The target is a co-chaperone DjlA N-terminal domain-containing protein from Thalassovita.

Target sequence: MFANLLSALTGHRHEETLPEPDAAMALGALLVRVAKSNLSYRVEEIRRIDRLLAKIHDLSPVDAAKMRATCEKLEKRAPPTEIFAELIREGVDFDDRLQALEAMWQVVLADGKQSPEQTEIVTRAQHALGLSEADNLTARTRAKQAR

Starting minibinder: MKKLSEEEKKEILKRAEKLIKKYDPNFDYDPEGESFEDAFYDYFAYLLYLVNNNDDIDYDKAMEEFKELLKEIV

All structures and binding outcomes here are computed predictions, and none has been tested by experiment.

## Mutant 1

The first edit is p.Phe44Trp, in the binder's second helix, where the phenylalanine rests on target Leu5. It is a predicted gain for binding and becomes the baseline. The tryptophan keeps Leu5 and also reaches target Val62 and Ala65. Its larger ring probably helps by bridging the target's N-terminal helix and this second hydrophobic surface.

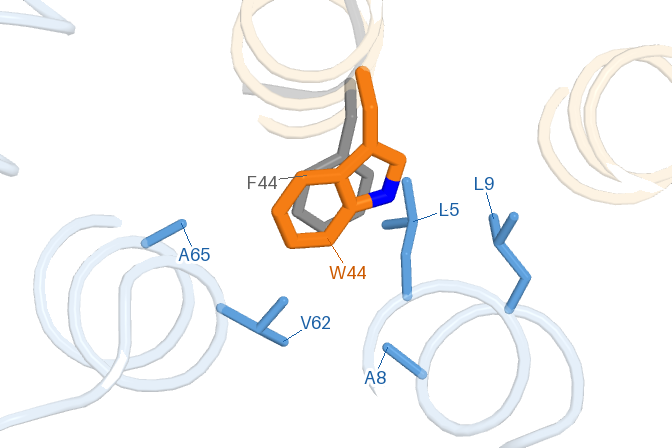
Binder edit p.Phe44Trp, old side chain in gray and new in orange, with target Leu5, Ala8, Leu9, Val62 and Ala65 in blue. The close-ups each come from a single predicted structure, whose polar contacts are dashed; the text goes by what most predictions agree on, which may be fewer bonds.

## Mutant 2

In p.Asp28Tyr+p.Phe40Tyr+p.Leu70Phe, binder Asp28 only grazes target Arg42, while Phe40 sits on target Phe2 and Leu5, and Leu70 on those two plus Leu6. Predicted affinity falls, so the baseline stands. Binder Tyr40 extends to target Leu6 and Leu9, but Phe70 gives up target Leu5, and Trp44 loses target Val62. The added bulk may disturb packing that already fits.

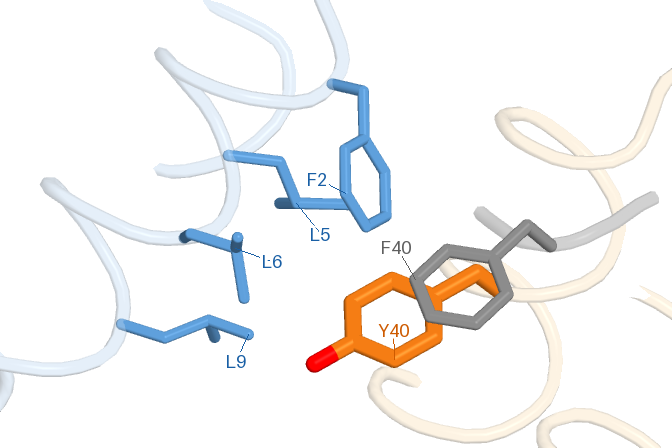
Edit p.Phe40Tyr with target Phe2, Leu5, Leu6 and Leu9.

## Mutant 3

With p.Trp44Val applied to the ring spanning target Leu5, Val62 and Ala65, binding is expected to be greatly reduced. No reliable complex emerges, and the edit is dropped. Valine is presumably too short to span the gap. Tryptophan, phenylalanine and valine rank in order of size here, so hydrophobicity alone seems insufficient.

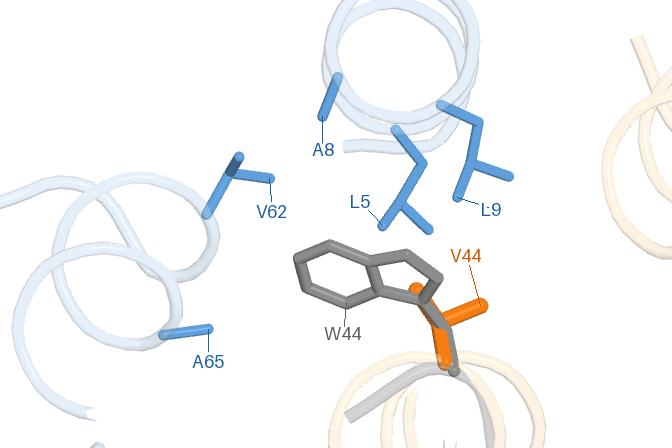
Edit p.Trp44Val with target Leu5, Ala8, Leu9, Val62 and Ala65.

## Mutant 4

Binder Tyr29 touches target Val43 and hydrogen-bonds to Arg47, Leu48 covers target Ala65 and Ala69, and Leu70 meets the target's N-terminal helix. When p.Tyr29Trp+p.Leu48Lys+p.Leu70Asp is applied, modelled binding weakens sharply, and we keep the baseline. The binder's placement becomes uncertain. Burying charges where two leucines sat is a likely cost, though the edits cannot be separated.

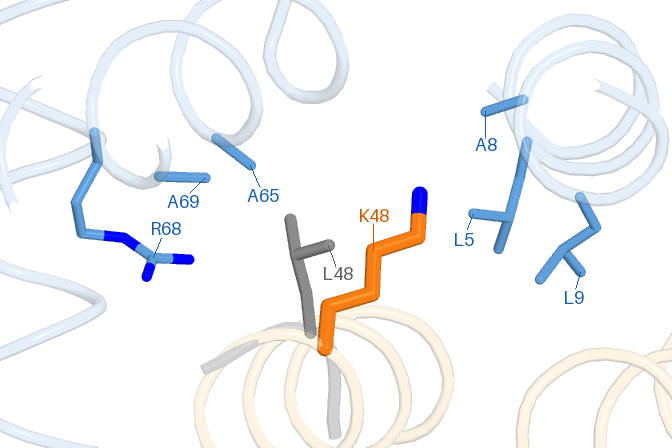
Edit p.Leu48Lys, laid onto the earlier design's pose, with target Leu5, Ala8, Leu9, Ala65, Arg68 and Ala69.

## Mutant 5

Next is p.Lys3Asn+p.Glu34Met+p.Ile73Val. Binder Lys3 has no steady partner, loop residue Glu34 forms a salt bridge with target Arg47, and Ile73 touches target Phe2. The prediction is a gain in affinity, and all three edits enter the baseline.

Binder Met34 now lies against target Arg47, Val73 keeps target Phe2, and Asn3 stays clear. Binder Asp38 gains a salt bridge to target Arg51, while Tyr29 loses its hydrogen bond. These trades do not clearly explain the gain.

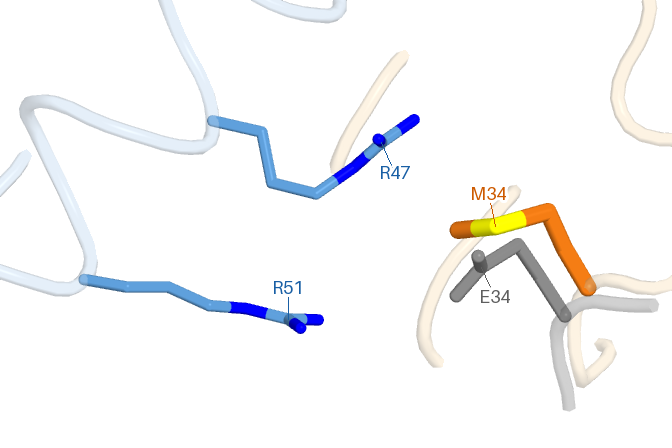
Edit p.Glu34Met with target Arg47 and Arg51.

## Mutant 6

Binder Glu37 lies against target Met1 and Phe2, Met63 against target Leu9, and Val74 against target Phe2. Changing them by p.Glu37Val+p.Met63Tyr+p.Val74Tyr is a large predicted loss for binding, and is discarded. Binder Tyr63 adds target Thr10, but Val37 loses contact and Tyr74 shifts to target Met1. Binder Met1, Phe36 and Phe40 also let go of target Phe2, whose lost enclosure probably outweighs the additions.

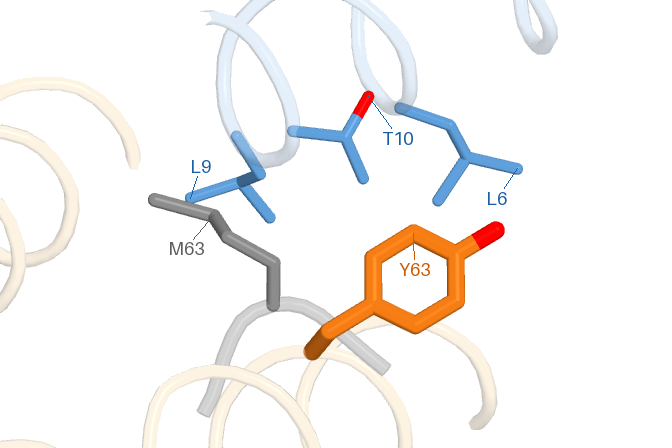
Edit p.Met63Tyr with target Leu6, Leu9 and Thr10.

## Mutant 7

Through p.Tyr29Glu+p.Phe36Tyr+p.Phe40Ala, the binder changes one ring on target Val43 and two on target Phe2. Computed affinity falls steeply, leaving the baseline in place. Binder Glu29 still reaches target Val43, but Tyr36 and Ala40 make no steady contact, and Val73 loses target Phe2 as well. The pocket around that phenylalanine appears to come apart.

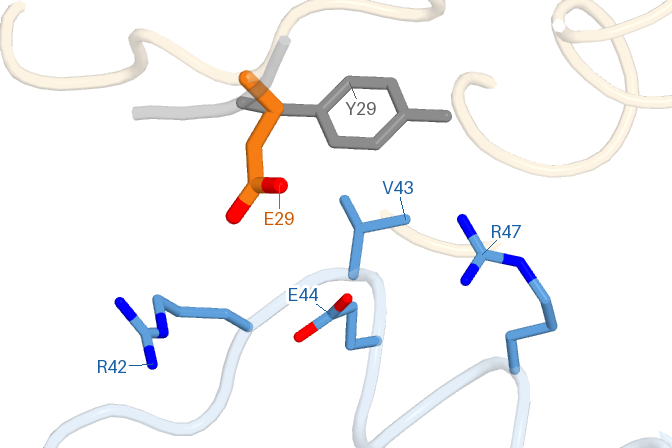
Edit p.Tyr29Glu with target Arg42, Val43, Glu44 and Arg47.

## Mutant 8

The edits p.Tyr29Asn+p.Glu37Arg+p.Leu70Arg replace binder residues touching target Val43, target Met1 and Phe2, and target Phe2, Leu5 and Leu6, respectively. Binding is predicted to be much reduced, and the mutant is set aside. It has no dependable docked arrangement. An arginine amid the hydrophobic side chains around binder position 70 is one plausible cause.

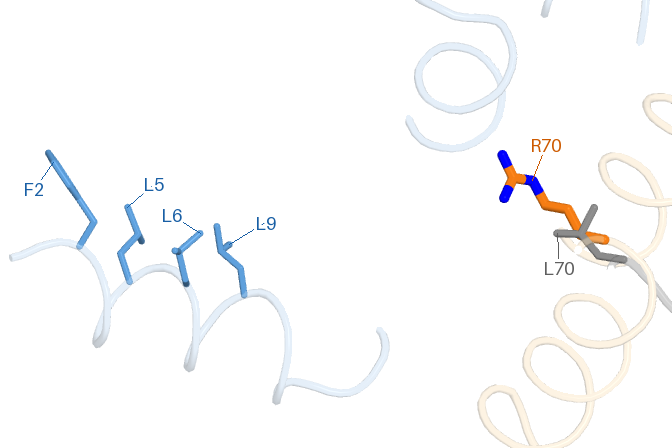
Edit p.Leu70Arg with target Phe2, Leu5, Leu6 and Leu9.

## Mutant 9

Binder Asp42 touches target Val43 and pairs with Arg47, Trp44 bridges target Leu5, Val62 and Ala65, and Tyr46 lies on target Val43 and Ile46. Under p.Asp42Tyr+p.Trp44Phe+p.Tyr46Leu, modelled binding weakens greatly, so the baseline stays. No convincing complex forms. The mutant removes a charge pair and shrinks two side chains, and mutant 1 already suggests that phenylalanine at binder position 44 carries a cost.

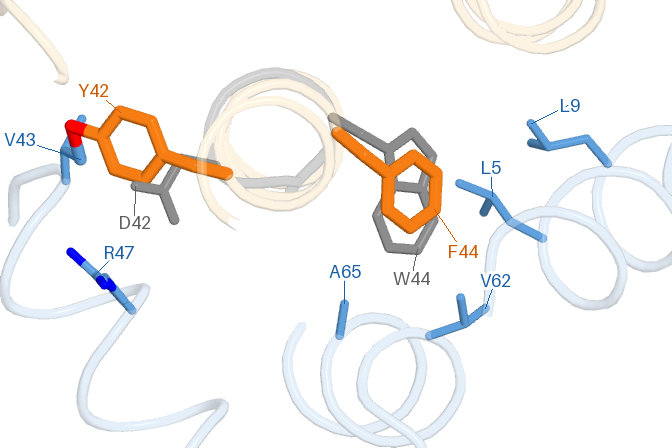
Edits p.Trp44Phe+p.Asp42Tyr with target Leu5, Leu9, Val43, Arg47, Val62 and Ala65.

## Mutant 10

In p.Tyr29Trp+p.Phe66Arg+p.Val73Leu, the outgoing binder residues contact target Val43, brush target Leu5 and Leu9, and touch target Phe2, respectively. The computed result is a large loss in affinity, and nothing is kept. Binder Trp29 adds a hydrogen bond to target Glu44, but Arg66 and Leu73 find no steady partner, and binder Met1 and Phe36 leave target Phe2. A peripheral hydrogen bond apparently cannot compensate for loosened hydrophobic packing.

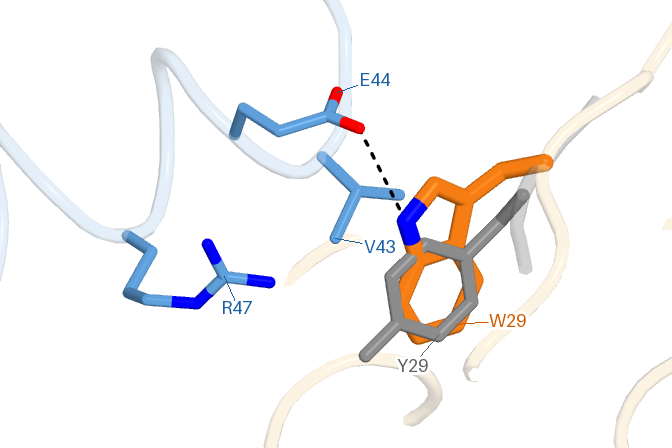
Edit p.Tyr29Trp with target Val43, Glu44 and Arg47.

## Mutant 11

Binder Leu48 covers target Ala65 and Ala69, Asn52 skims target Ala69 and Lys73, and Leu70 holds target Phe2, Leu5 and Leu6. The combination p.Leu48Arg+p.Asn52Gln+p.Leu70Ile is a major predicted loss for binding, and is rejected. Binder Arg48 leaves the alanines for target Lys66, a like charge, while Ile70 trades target Phe2 for Leu9. Either shift could be costly, whereas Gln52 remains marginal.

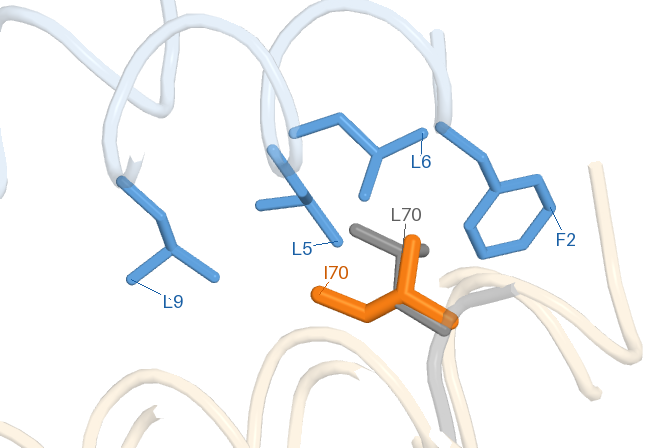
Edit p.Leu70Ile with target Phe2, Leu5, Leu6 and Leu9.

## Mutant 12

The set p.Asp28Lys+p.Met34Glu+p.Trp44Phe changes a binder aspartate with no steady contact, the methionine on target Arg47, and the bridging tryptophan. Predicted affinity drops a long way, and the baseline is unchanged. Binder Phe44 retains only target Leu5, Glu34 merely grazes target Arg47 and Arg51, and Lys28 stays unengaged. Losing the reach to target Val62 and Ala65 probably contributes, in line with mutant 1.

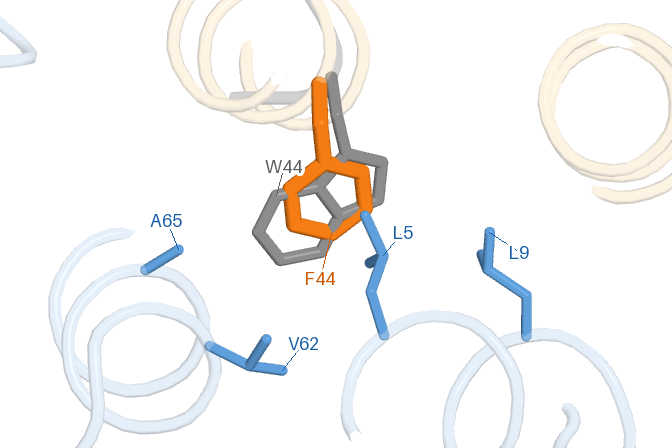
Edit p.Trp44Phe with target Leu5, Leu9, Val62 and Ala65.

## Mutant 13

In p.Ile20Val+p.Ala45Ile+p.Leu69Ile, binder Ile20 and Leu69 have no steady target contact, and Ala45 hydrogen-bonds through its backbone to target Arg68. Binding is predicted to be enhanced, and this becomes the baseline.

Binder Ile45 packs against target Val43, Ile46 and Arg47, plausibly filling space that alanine left empty. Binder Asp28 gains a salt bridge to target Arg42, while Phe27 and Met34 lose their contacts. Binder Val20 and Ile69 remain off the interface, but they could adjust the fold, so Ile45 cannot take sole credit.

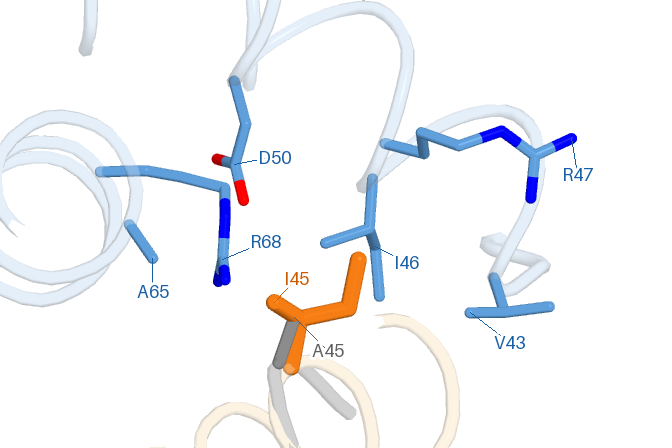
Edit p.Ala45Ile with target Val43, Ile46, Arg47, Asp50, Ala65 and Arg68.

## Mutant 14

Binder Asp28 now holds target Arg42 by a salt bridge and a backbone hydrogen bond, Tyr46 lies on target Val43 and Ile46, and Leu48 covers target Ala65 and Ala69. With p.Asp28Asn+p.Tyr46Phe+p.Leu48Ile, modelled binding weakens markedly, and the baseline holds. Binder Phe46 keeps its partners, but Asn28 disengages, Ile48 hardly reaches the target, and binder Tyr41 loses its hydrogen bond to target Asp50. Even these conservative swaps seem to remove a charge and a shape that matter.

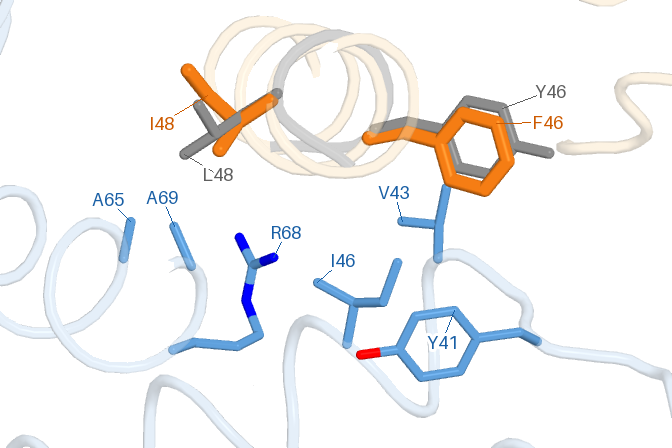
Edits p.Tyr46Phe+p.Leu48Ile with target Tyr41, Val43, Ile46, Ala65, Arg68 and Ala69.

## Mutant 15

The edits p.Phe40Gln+p.Tyr46Leu+p.Met63Glu replace the binder's contacts with target Phe2, target Val43 and Ile46, and target Leu9, respectively. The prediction is a severe loss in affinity, so none is carried forward. The binder finds no well-defined position. Glutamine and glutamate probably suit the target's greasy N-terminal helix poorly, though the smaller residue at position 46 may contribute.

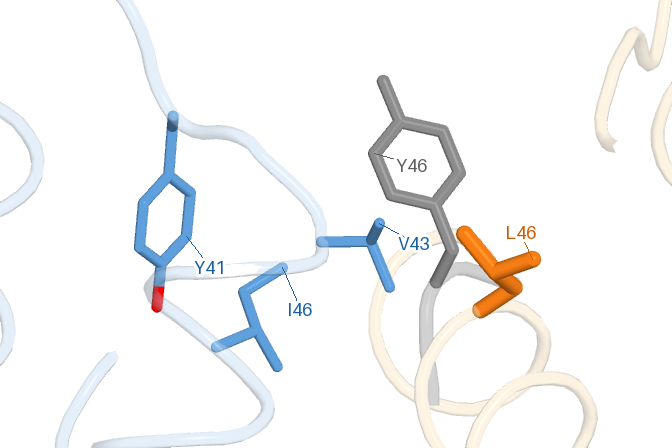
Edit p.Tyr46Leu with target Tyr41, Val43 and Ile46.

## Mutant 16

Binder Tyr46 and Tyr49 share target Ile46 and also touch target Val43 and Tyr41, respectively, while binder Leu48 covers the target's two alanines. Here p.Tyr46Leu+p.Leu48Met+p.Tyr49Ser is a heavy predicted loss for binding, and is not retained. There is no trustworthy complex to inspect, but removing both rings would be expected to uncover much of the patch around target Ile46.

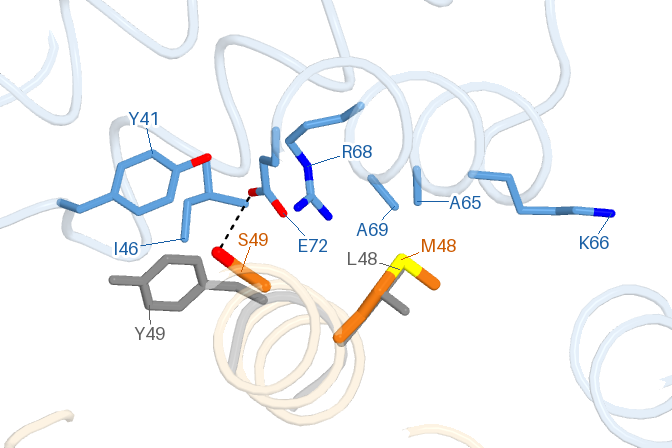
Edits p.Tyr49Ser+p.Leu48Met with target Tyr41, Ile46, Ala65, Lys66, Arg68, Ala69 and Glu72.

## Mutant 17

With p.Trp44Phe+p.Ile45Met+p.Val73Ile, the binder changes its bridging tryptophan, the isoleucine on target Val43, Ile46 and Arg47, and the valine on target Phe2. Computed affinity falls sharply, and we stay with the baseline. The docking is unresolved. Binder Phe44 and Ile73 both featured in the starting design, so the flexible Met45, or its pairing with the smaller ring, may deepen the loss.

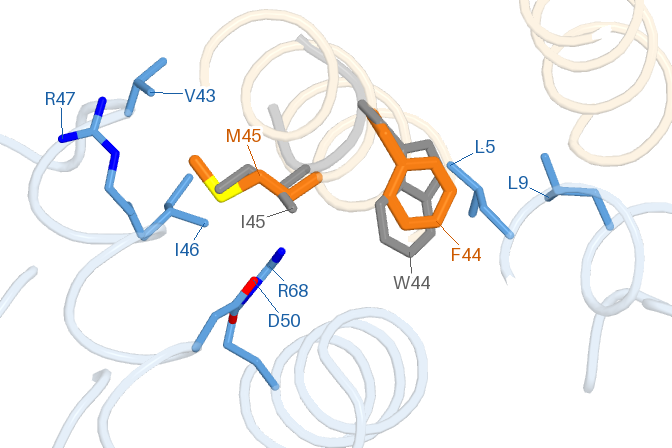
Edits p.Ile45Met+p.Trp44Phe with target Leu5, Leu9, Val43, Ile46, Arg47, Asp50 and Arg68.

## Mutant 18

The single edit p.Leu70Trp enlarges the residue in the binder's third helix that meets target Phe2, Leu5 and Leu6. Binding is expected to be greatly reduced, and the leucine stays. The tryptophan keeps target Phe2 and Leu6 but misses Leu5, as phenylalanine did in mutant 2. Binder Val73 and Val74 lose target Phe2, and Met63 loses target Leu9, suggesting that the ring props the helices apart.

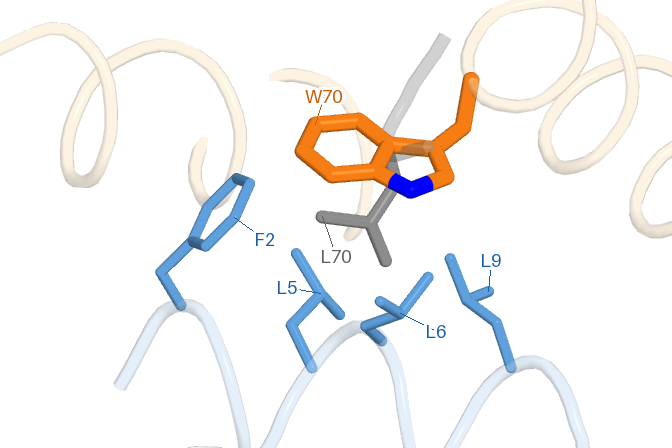
Edit p.Leu70Trp with target Phe2, Leu5, Leu6 and Leu9.

## Mutant 19

The edit p.Leu70Ala shortens the same binder leucine on target Phe2, Leu5 and Leu6. Modelled binding weakens greatly, and the baseline is retained. Alanine only skims target Leu6 and Leu9, while binder Phe36 loses target Phe2 and Lys67 loses target Leu6. It probably leaves a cavity. Together with the tryptophan result, this points to a site closely fitted to leucine.

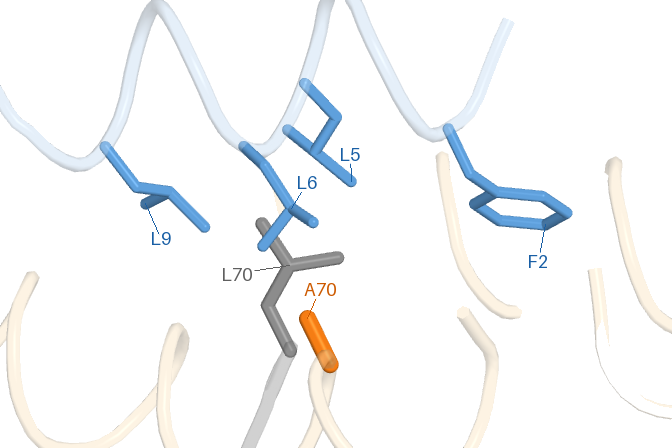
Edit p.Leu70Ala with target Phe2, Leu5, Leu6 and Leu9.

## What the target wants

The best design is mutant 13, carrying p.Lys3Asn+p.Ile20Val+p.Glu34Met+p.Phe44Trp+p.Ala45Ile+p.Leu69Ile+p.Ile73Val. Its interface is modelled with confidence, and its predicted binding is far better than that of the starting design.

Final sequence: MKNLSEEEKKEILKRAEKLVKKYDPNFDYDPEGMSFEDAFYDYWIYLLYLVNNNDDIDYDKAMEEFKEILKEVV

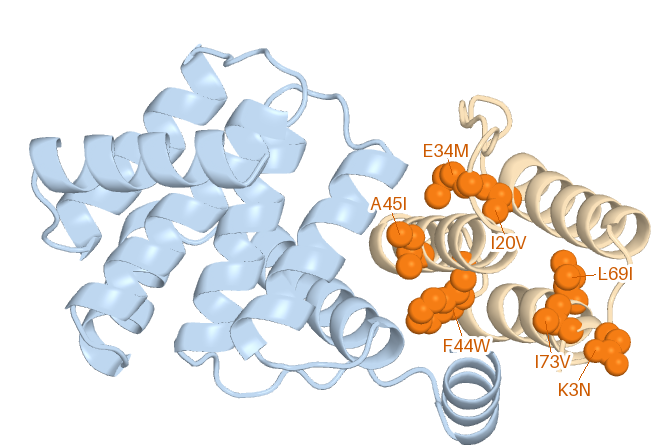
The final complex, with the target in pale blue, the binder in pale orange and side chains that differ from the start as orange spheres.

The predictions favor a snug hydrophobic enclosure for target Phe2, Leu5, Leu6 and Leu9, built from binder Phe36, Phe40, Met63, Leu70, Val73 and Val74. Single edits give the firmest lessons: binder position 70 prefers leucine to a much larger or smaller residue, and position 44 prefers tryptophan, which reaches from target Leu5 to Val62 and Ala65.

Combined edits suggest, less firmly, a branched hydrophobic residue at binder position 45 and aromatic rings at 46 and 49 over the patch formed by target Tyr41, Val43 and Ile46. They also favor binder Leu48 against target Ala65 and Ala69.

Around this core, the best model pairs binder Asp28 and Asp42 with target Arg42 and Arg47. Binder Tyr41 hydrogen-bonds to target Asp50 and the Pro61 backbone, and binder Asn53 to target Lys36 and Glu72, although neither binder residue was varied.

The predictions argue against charged or polar residues on the hydrophobic patches, against shrinking the central aromatic side chains, and against adding peripheral contacts at the expense of the packing around target Phe2.